Scientist: The target is the transposase IS204/IS1001/IS1096/IS1165 zinc-finger domain-containing protein from Lentilactobacillus rapi.

Target sequence: MEELIGQLDANLKVDNLQINHQTIEFWIHSKNSESPCPKCHQYSQKIHGHYIHTIQDLPIQGKTVYLHINVKRFQCTNPQCSVKTFGEYFKFSEPKAQKTKRLVDTIVDLSLDKSSLTAVYDFHQIGIKVKKSSLCNYQKKNSSN

Starting minibinder: QFNFESEDFSPKDVLADLFVAYALGKKNKEKFKEFVEERSKRYREAGLKEQLEKFEKTAKKLLKKIN

Backbone model:
């Protein structure tokens, strides 16, 4: 299980694990000591706080996987930047995303020859929680590339 | 290794197996092929002929999507 988390980012550490009937939940944090500002792209090492962000990842044995990430909040140290603080950057997700990029990409690829309702039903059966509206939005983003 | 060590070989396991294998193997065609071969072996050894056929048919379709 930790190998799948390490494939998202090698600097992730699992702090706790809970296995339920329908879900597997990980509490994780990053070993990274710095992160780039989303506006000016300068790296900051000044930690200003943290918050929990919950994101869905690939299912494990038909169970829905949630990552509860203790995200560091950094202070932007560029005096010319209008951003004061920002959340830690992760390559595997967009800011405030509810699903990892690898999960979204695979949902899109495996839904293209199905109706949205059929795709949502099938994904739910294998531990992937996705709403029809979300699926439609993901497909629009992918097709505009 | 995509450690799916489960005794459950239901039809939804076929889709689940391929979903994760494709997601992890999208940028590595050889890893996807290795997973397909390993899982096919497990279906064959368990005597799950219909699951094996469905698995291999879907895996072949997904392999065409990997660049």

All structures and binding effects here are computed, with no experimental test.

The first mutant changes the binder's F to Y at position 4 and L to I at position 15. F4 has no steady contact, while L15 rests against target D122 and I126. Is it a weaker or stronger partner?

Colleague: Weaker, the prediction suggests. No reliable binding arrangement emerges, so contacts cannot explain why. The starting design remains our reference.

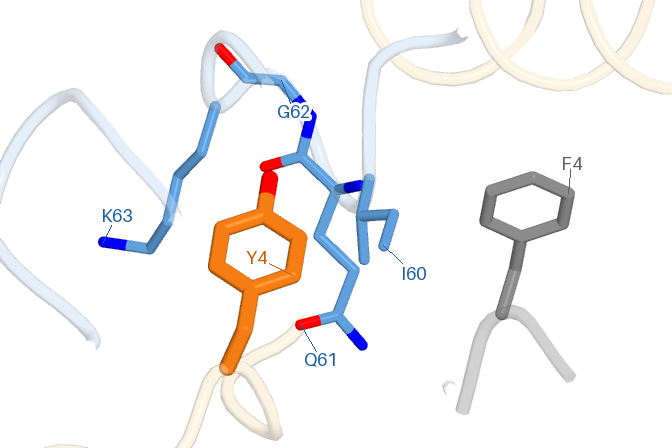
F to Y at position 4, overlaid on the reference pose near target I60 and Q61, with the old side chain gray, the new orange and target residues blue. These views use one predicted model apiece and draw its polar contacts as dashes; the text goes by what most predictions agree on, which may be fewer bonds.

Scientist: Is F to W at position 4, with V to A at position 20, deleterious? F4 lacks a steady partner, and V20 grazes target P59.

Colleague: Yes, it is predicted to be deleterious. The binder's placement is uncertain, and neither change can be singled out.

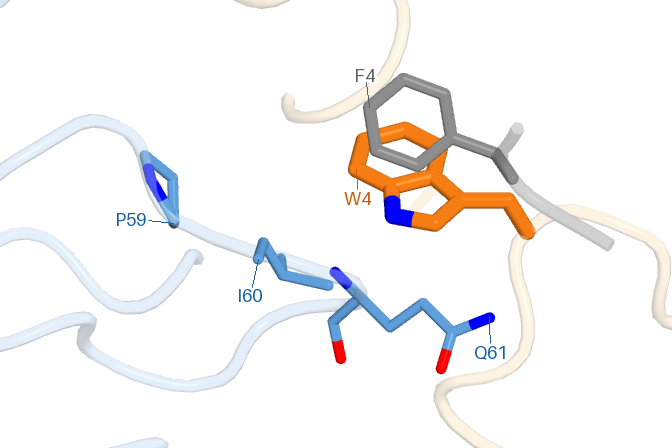
F to W at position 4, overlaid on the reference pose near target P59, I60 and Q61.

Scientist: Binder V20 skims target P59, and L62 leans on target L110. Do V to G at position 20 and L to Y at position 62 make a better or worse binder?

Colleague: A worse one, computationally, with no dependable pose. Glycine may destabilize the binder's second helix.

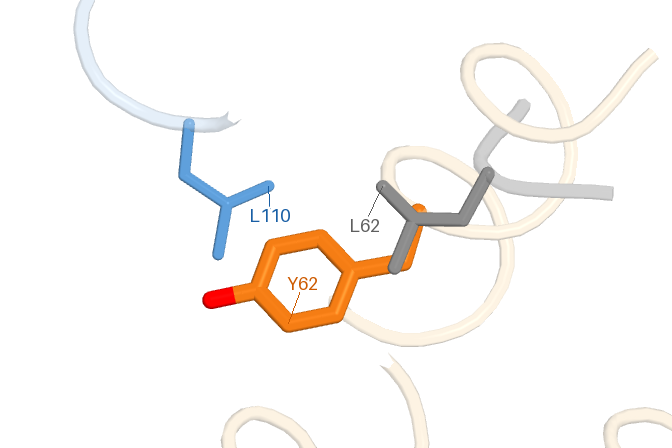
L to Y at position 62, beside target L110.

Scientist: Explain what L to Y at position 15 and K to Q at position 26 do. L15 touches target D122 and I126, and K26 forms a salt bridge with target D109.

Colleague: They impair predicted binding. The pose is unresolved, but neutral glutamine cannot keep a salt bridge, which may contribute.

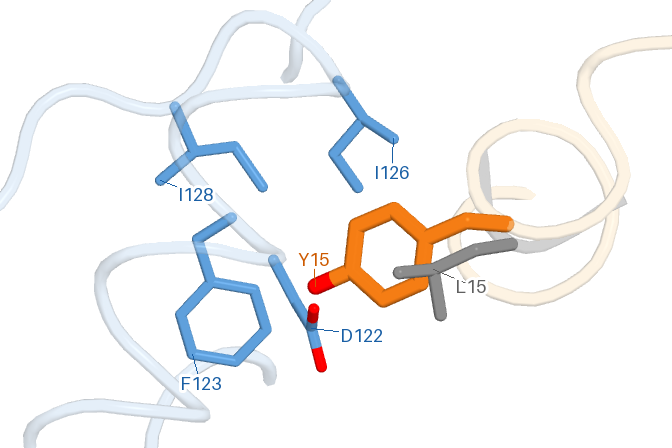
L to Y at position 15, overlaid on the reference pose near target D122 and I126.

Scientist: Take D to A at position 13, A to S at position 16 and V to T at position 20. D13 has no stable contact, A16 meets target I126, and V20 brushes target P59. Is this an upgrade?

Colleague: Yes, a large predicted upgrade, and our new reference. The pose shifts. S16 keeps target I126 and hydrogen-bonds to its backbone and that of G62. T20 touches target L58 and bonds to the P59 backbone, while A13 meets target Q61. Binder F4 gains contacts as L15 and F19 lose some. Small hydroxyl side chains probably suit the target loop's available backbone, though no change is isolated.

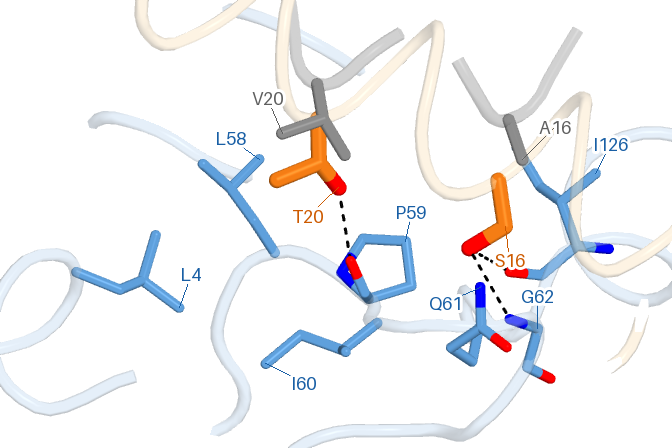
A to S at position 16 and V to T at position 20, with target L58 through G62 and I126.

Scientist: Binder F2 now lies against target M1, L17 and F26, and A23 against target L58 and T106. Do F to G at position 2 and A to Y at position 23 give a weaker or stronger partner?

Colleague: Much weaker, by prediction, without a trustworthy pose. Glycine gives up a hydrophobic ring, and tyrosine may not fit alanine's space.

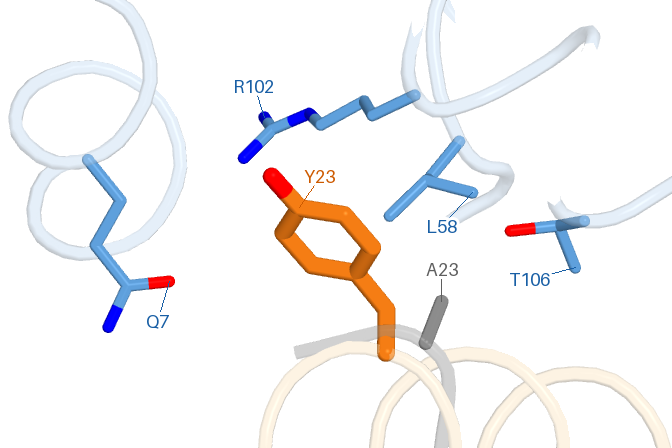
A to Y at position 23, near target L58 and T106.

Scientist: Are F to M at position 2, L to P at position 24 and K to R at position 26 deleterious? F2 contacts target M1, L17 and F26, L24 covers target L4 and L58, and K26 pairs with target D109.

Colleague: Yes, severely so in the model. M2 meets target I19 instead, P24 only grazes target Q7, and R26 skims target D105 and T106 without the salt bridge. Proline probably also distorts the second helix.

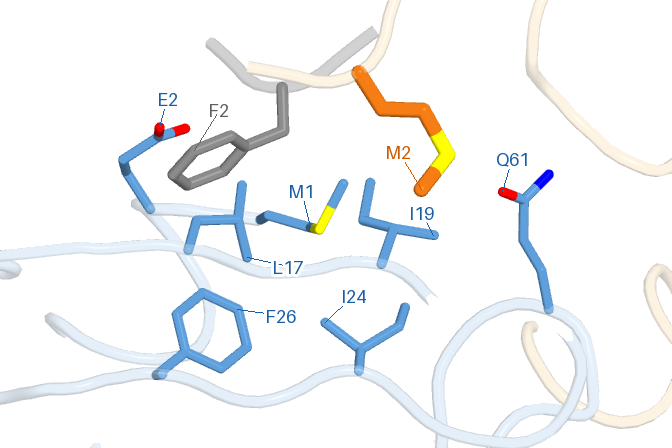
F to M at position 2, among target M1, L17, I19 and F26.

Scientist: Would A to D at position 23 and K to Q at position 65 make a better or worse binder? A23 sits against target L58 and T106, and K65 now forms a salt bridge with target D109.

Colleague: A far worse binder is predicted, its placement unclear. Burying a charge beside leucine while removing a salt bridge is plausibly costly.

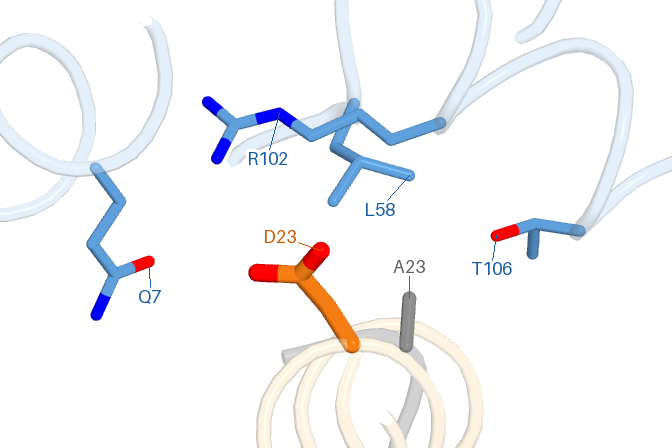
A to D at position 23, near target L58 and T106.

Scientist: Explain the effect of L to I at position 15, F to M at position 19 and A to S at position 23. L15 touches target I126, F19 target L110 and I126, and A23 target L58 and T106.

Colleague: They impair modelled binding. Those contacts survive, and S23 adds a hydrogen bond to target T106, but F4 loses target I60 and Q61. Perhaps methionine fills the hydrophobic surface less well than a ring. An extra hydrogen bond guarantees nothing.

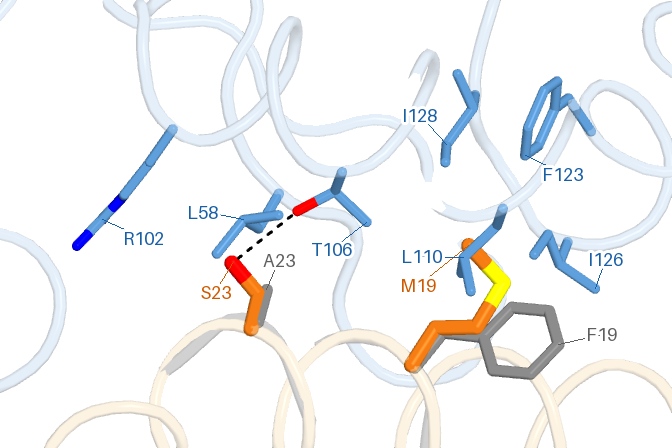
F to M at position 19 and A to S at position 23, with target L58, T106, L110 and I126.

Scientist: Binder K26 and K65 both pair with target D109. Is K to F at position 26, with K to H at position 65, an upgrade?

Colleague: No, a predicted downgrade. Both replacements scarcely reach D109. Losing the charge pairing probably outweighs a new bond from binder K12 to the target's G62 backbone.

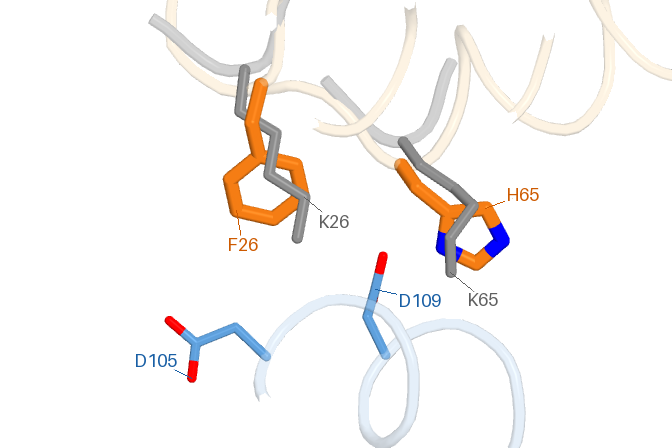
K to F at position 26 and K to H at position 65, near target D105 and D109.

Scientist: Next come E to K at position 7, A to L at position 23 and R to N at position 39. E7 and R39 brush target Q61, and A23 abuts target L58 and T106. Weaker or stronger?

Colleague: Much weaker, it appears from the prediction, with no reliable pose. Leucine may crowd position 23, although the other changes cloud that reading.

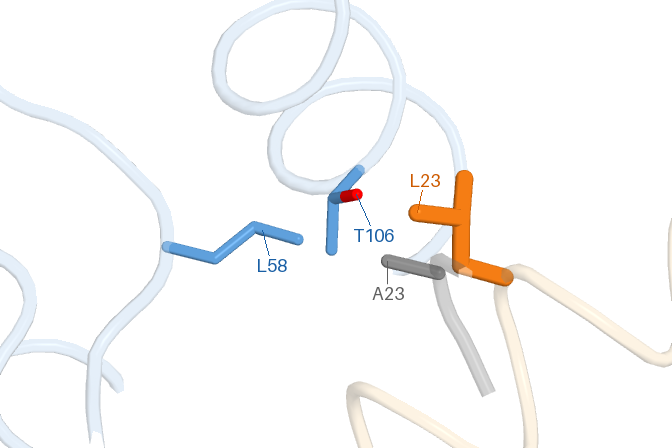
A to L at position 23, beside target L58 and T106.

Scientist: Is D to Y at position 8, with L to G at position 15, deleterious? D8 hardly reaches target Q61, and L15 rests on target I126.

Colleague: No, it is predicted to be advantageous and becomes the reference. Y8 lies against target Q61, while G15 nearly releases I126. S16 gains contact with target P59 and bonds to the I60 and Q61 backbone, although F4 loses its contacts. The new ring, a closer fit to the loop, or both may help.

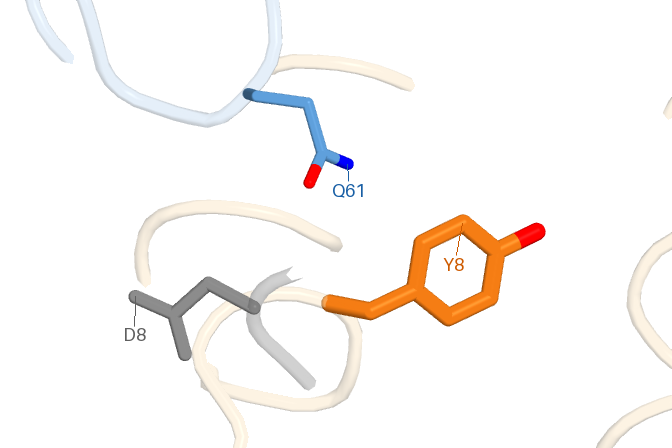
D to Y at position 8, beside target Q61.

Scientist: Assess Y to E at position 8, K to Y at position 12 and A to F at position 13. Y8 and A13 touch target Q61, and K12 touches target G62 and Q125. A better or worse binder?

Colleague: Worse, as computed. E8 has no steady contact, Y12 keeps only target Q125, and F13 stays on Q61. Binder S16 and D17 lose bonds to target I60 and Q61 respectively, and K65 loses its salt bridge. The added bulk may unseat the helix.

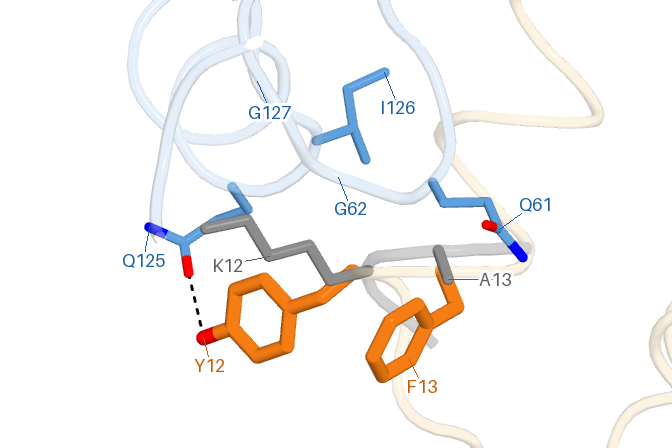
K to Y at position 12 and A to F at position 13, near target Q61, G62 and Q125.

Scientist: What do T to F at position 20 and K to H at position 26 do? T20 touches target L58 and bonds to the P59 backbone, while K26 pairs with target D109.

Colleague: They greatly impair predicted binding. F20 reaches target L4 and L58 but lacks the bonding hydroxyl, and H26 merely brushes D109. Binder S16 and D17 also lose bonds to the target backbone. Extra hydrophobic contact seemingly cannot replace these polar interactions.

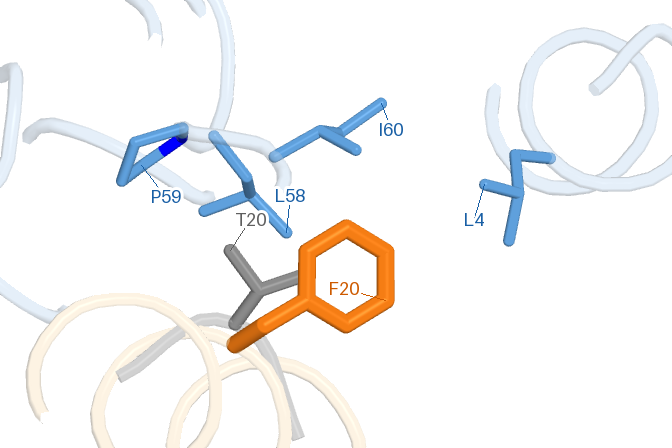
T to F at position 20, with target L4, L58 and P59.

Scientist: Is A to V at position 23, with K to Y at position 26, an upgrade? A23 nestles against target L58 and T106, and K26 bridges to target D109.

Colleague: No, a steep predicted downgrade, with uncertain placement. Even valine may be too bulky here, and tyrosine lacks lysine's charge.

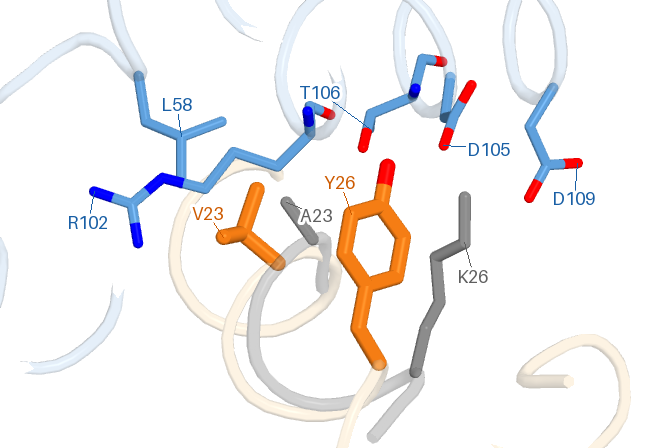
K to Y at position 26 and A to V at position 23, overlaid on the reference pose near target L58, T106 and D109.

Scientist: Binder E7 grazes target Q61, and V14 has no steady contact. Do E to D at position 7 and V to M at position 14 give a weaker or stronger partner?

Colleague: Stronger, the model suggests, so this mutant becomes the reference. D7 still only grazes Q61, M14 finds no steady partner, and S16 loses its bond to the target's I126 backbone. The contacts do not explain the gain.

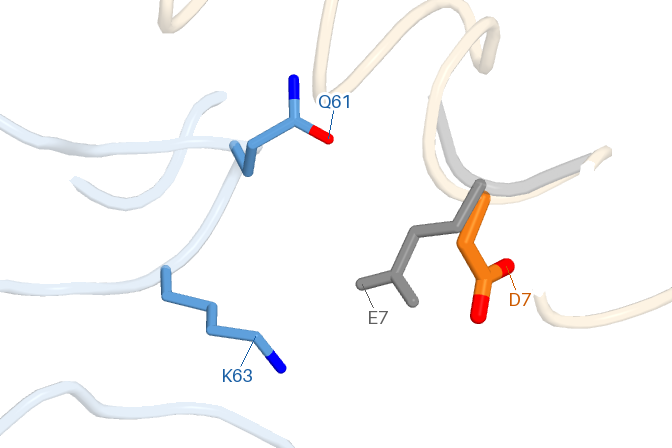
E to D at position 7, near target Q61 and K63.

Scientist: Are A to M at position 13 and D to E at position 17 deleterious? Both old residues touch target Q61, with D17 hydrogen-bonding to its backbone and side chain.

Colleague: Yes, according to the prediction. Both replacements still touch Q61, but E17 keeps only the backbone bond, and binder Y8, K12 and S16 lose contacts. Longer side chains may fit this loop less snugly.

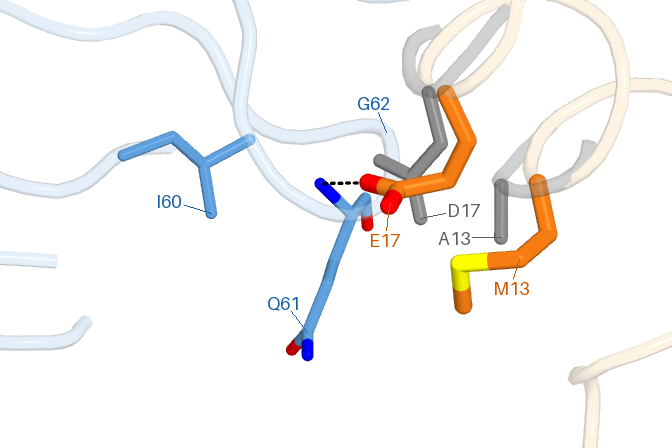
D to E at position 17 and A to M at position 13, beside target I60, Q61 and G62.

Scientist: Is Y to R at position 8, with R to A at position 39, an upgrade? Y8 leans on target Q61, which R39 just brushes.

Colleague: No, a computed downgrade. R8 scarcely reaches Q61, and A39 makes no steady contact. Losing the ring's packing is a plausible cause.

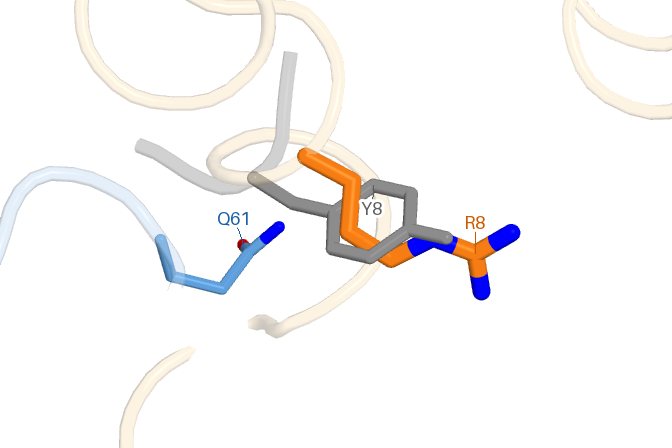
Y to R at position 8, beside target Q61.

Scientist: Which design comes out best overall?

Colleague: The reference carrying D7, Y8, A13, M14, G15, S16 and T20, predicted to bind far better than the start: QFNFESDYFSPKAMGSDLFTAYALGKKNKEKFKEFVEERSKRYREAGLKEQLEKFEKTAKKLLKKIN

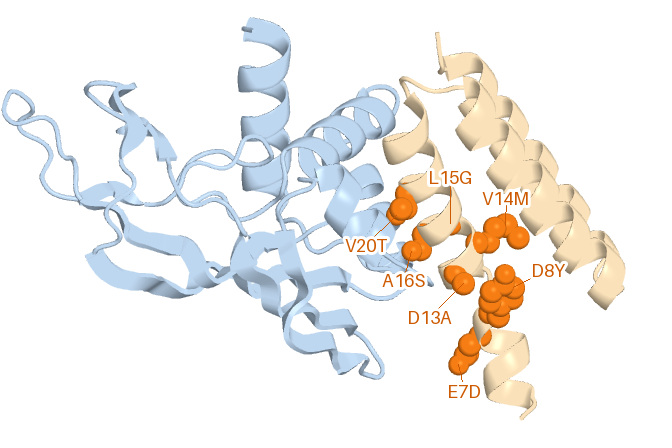
The final complex, with the target pale blue, the binder pale orange and side chains that differ from the start as orange spheres.

Scientist: What does this target want from a binder?

Colleague: The predictions favor an interface carried mainly by the binder's second helix. Short polar S16, D17 and T20 hydrogen-bond to the target loop from P59 to G62, while aromatic Y8 and small A13 meet target Q61. Aromatic F19 covers a hydrophobic patch including target L103, I107, L110, F123 and I126, and nonpolar L24 covers target L4 and L58. Tiny A23 fits against target L58 and T106. Positive K26 and K65 pair with target D109, which binder Y22 also hydrogen-bonds, and K31 pairs with target E3.

Because the changes come in groups, individual preferences remain inferences. Still, the predictions argue against enlarging binder positions 13, 17, 20 or 23, putting proline in the second helix, or replacing the lysines that face target D109.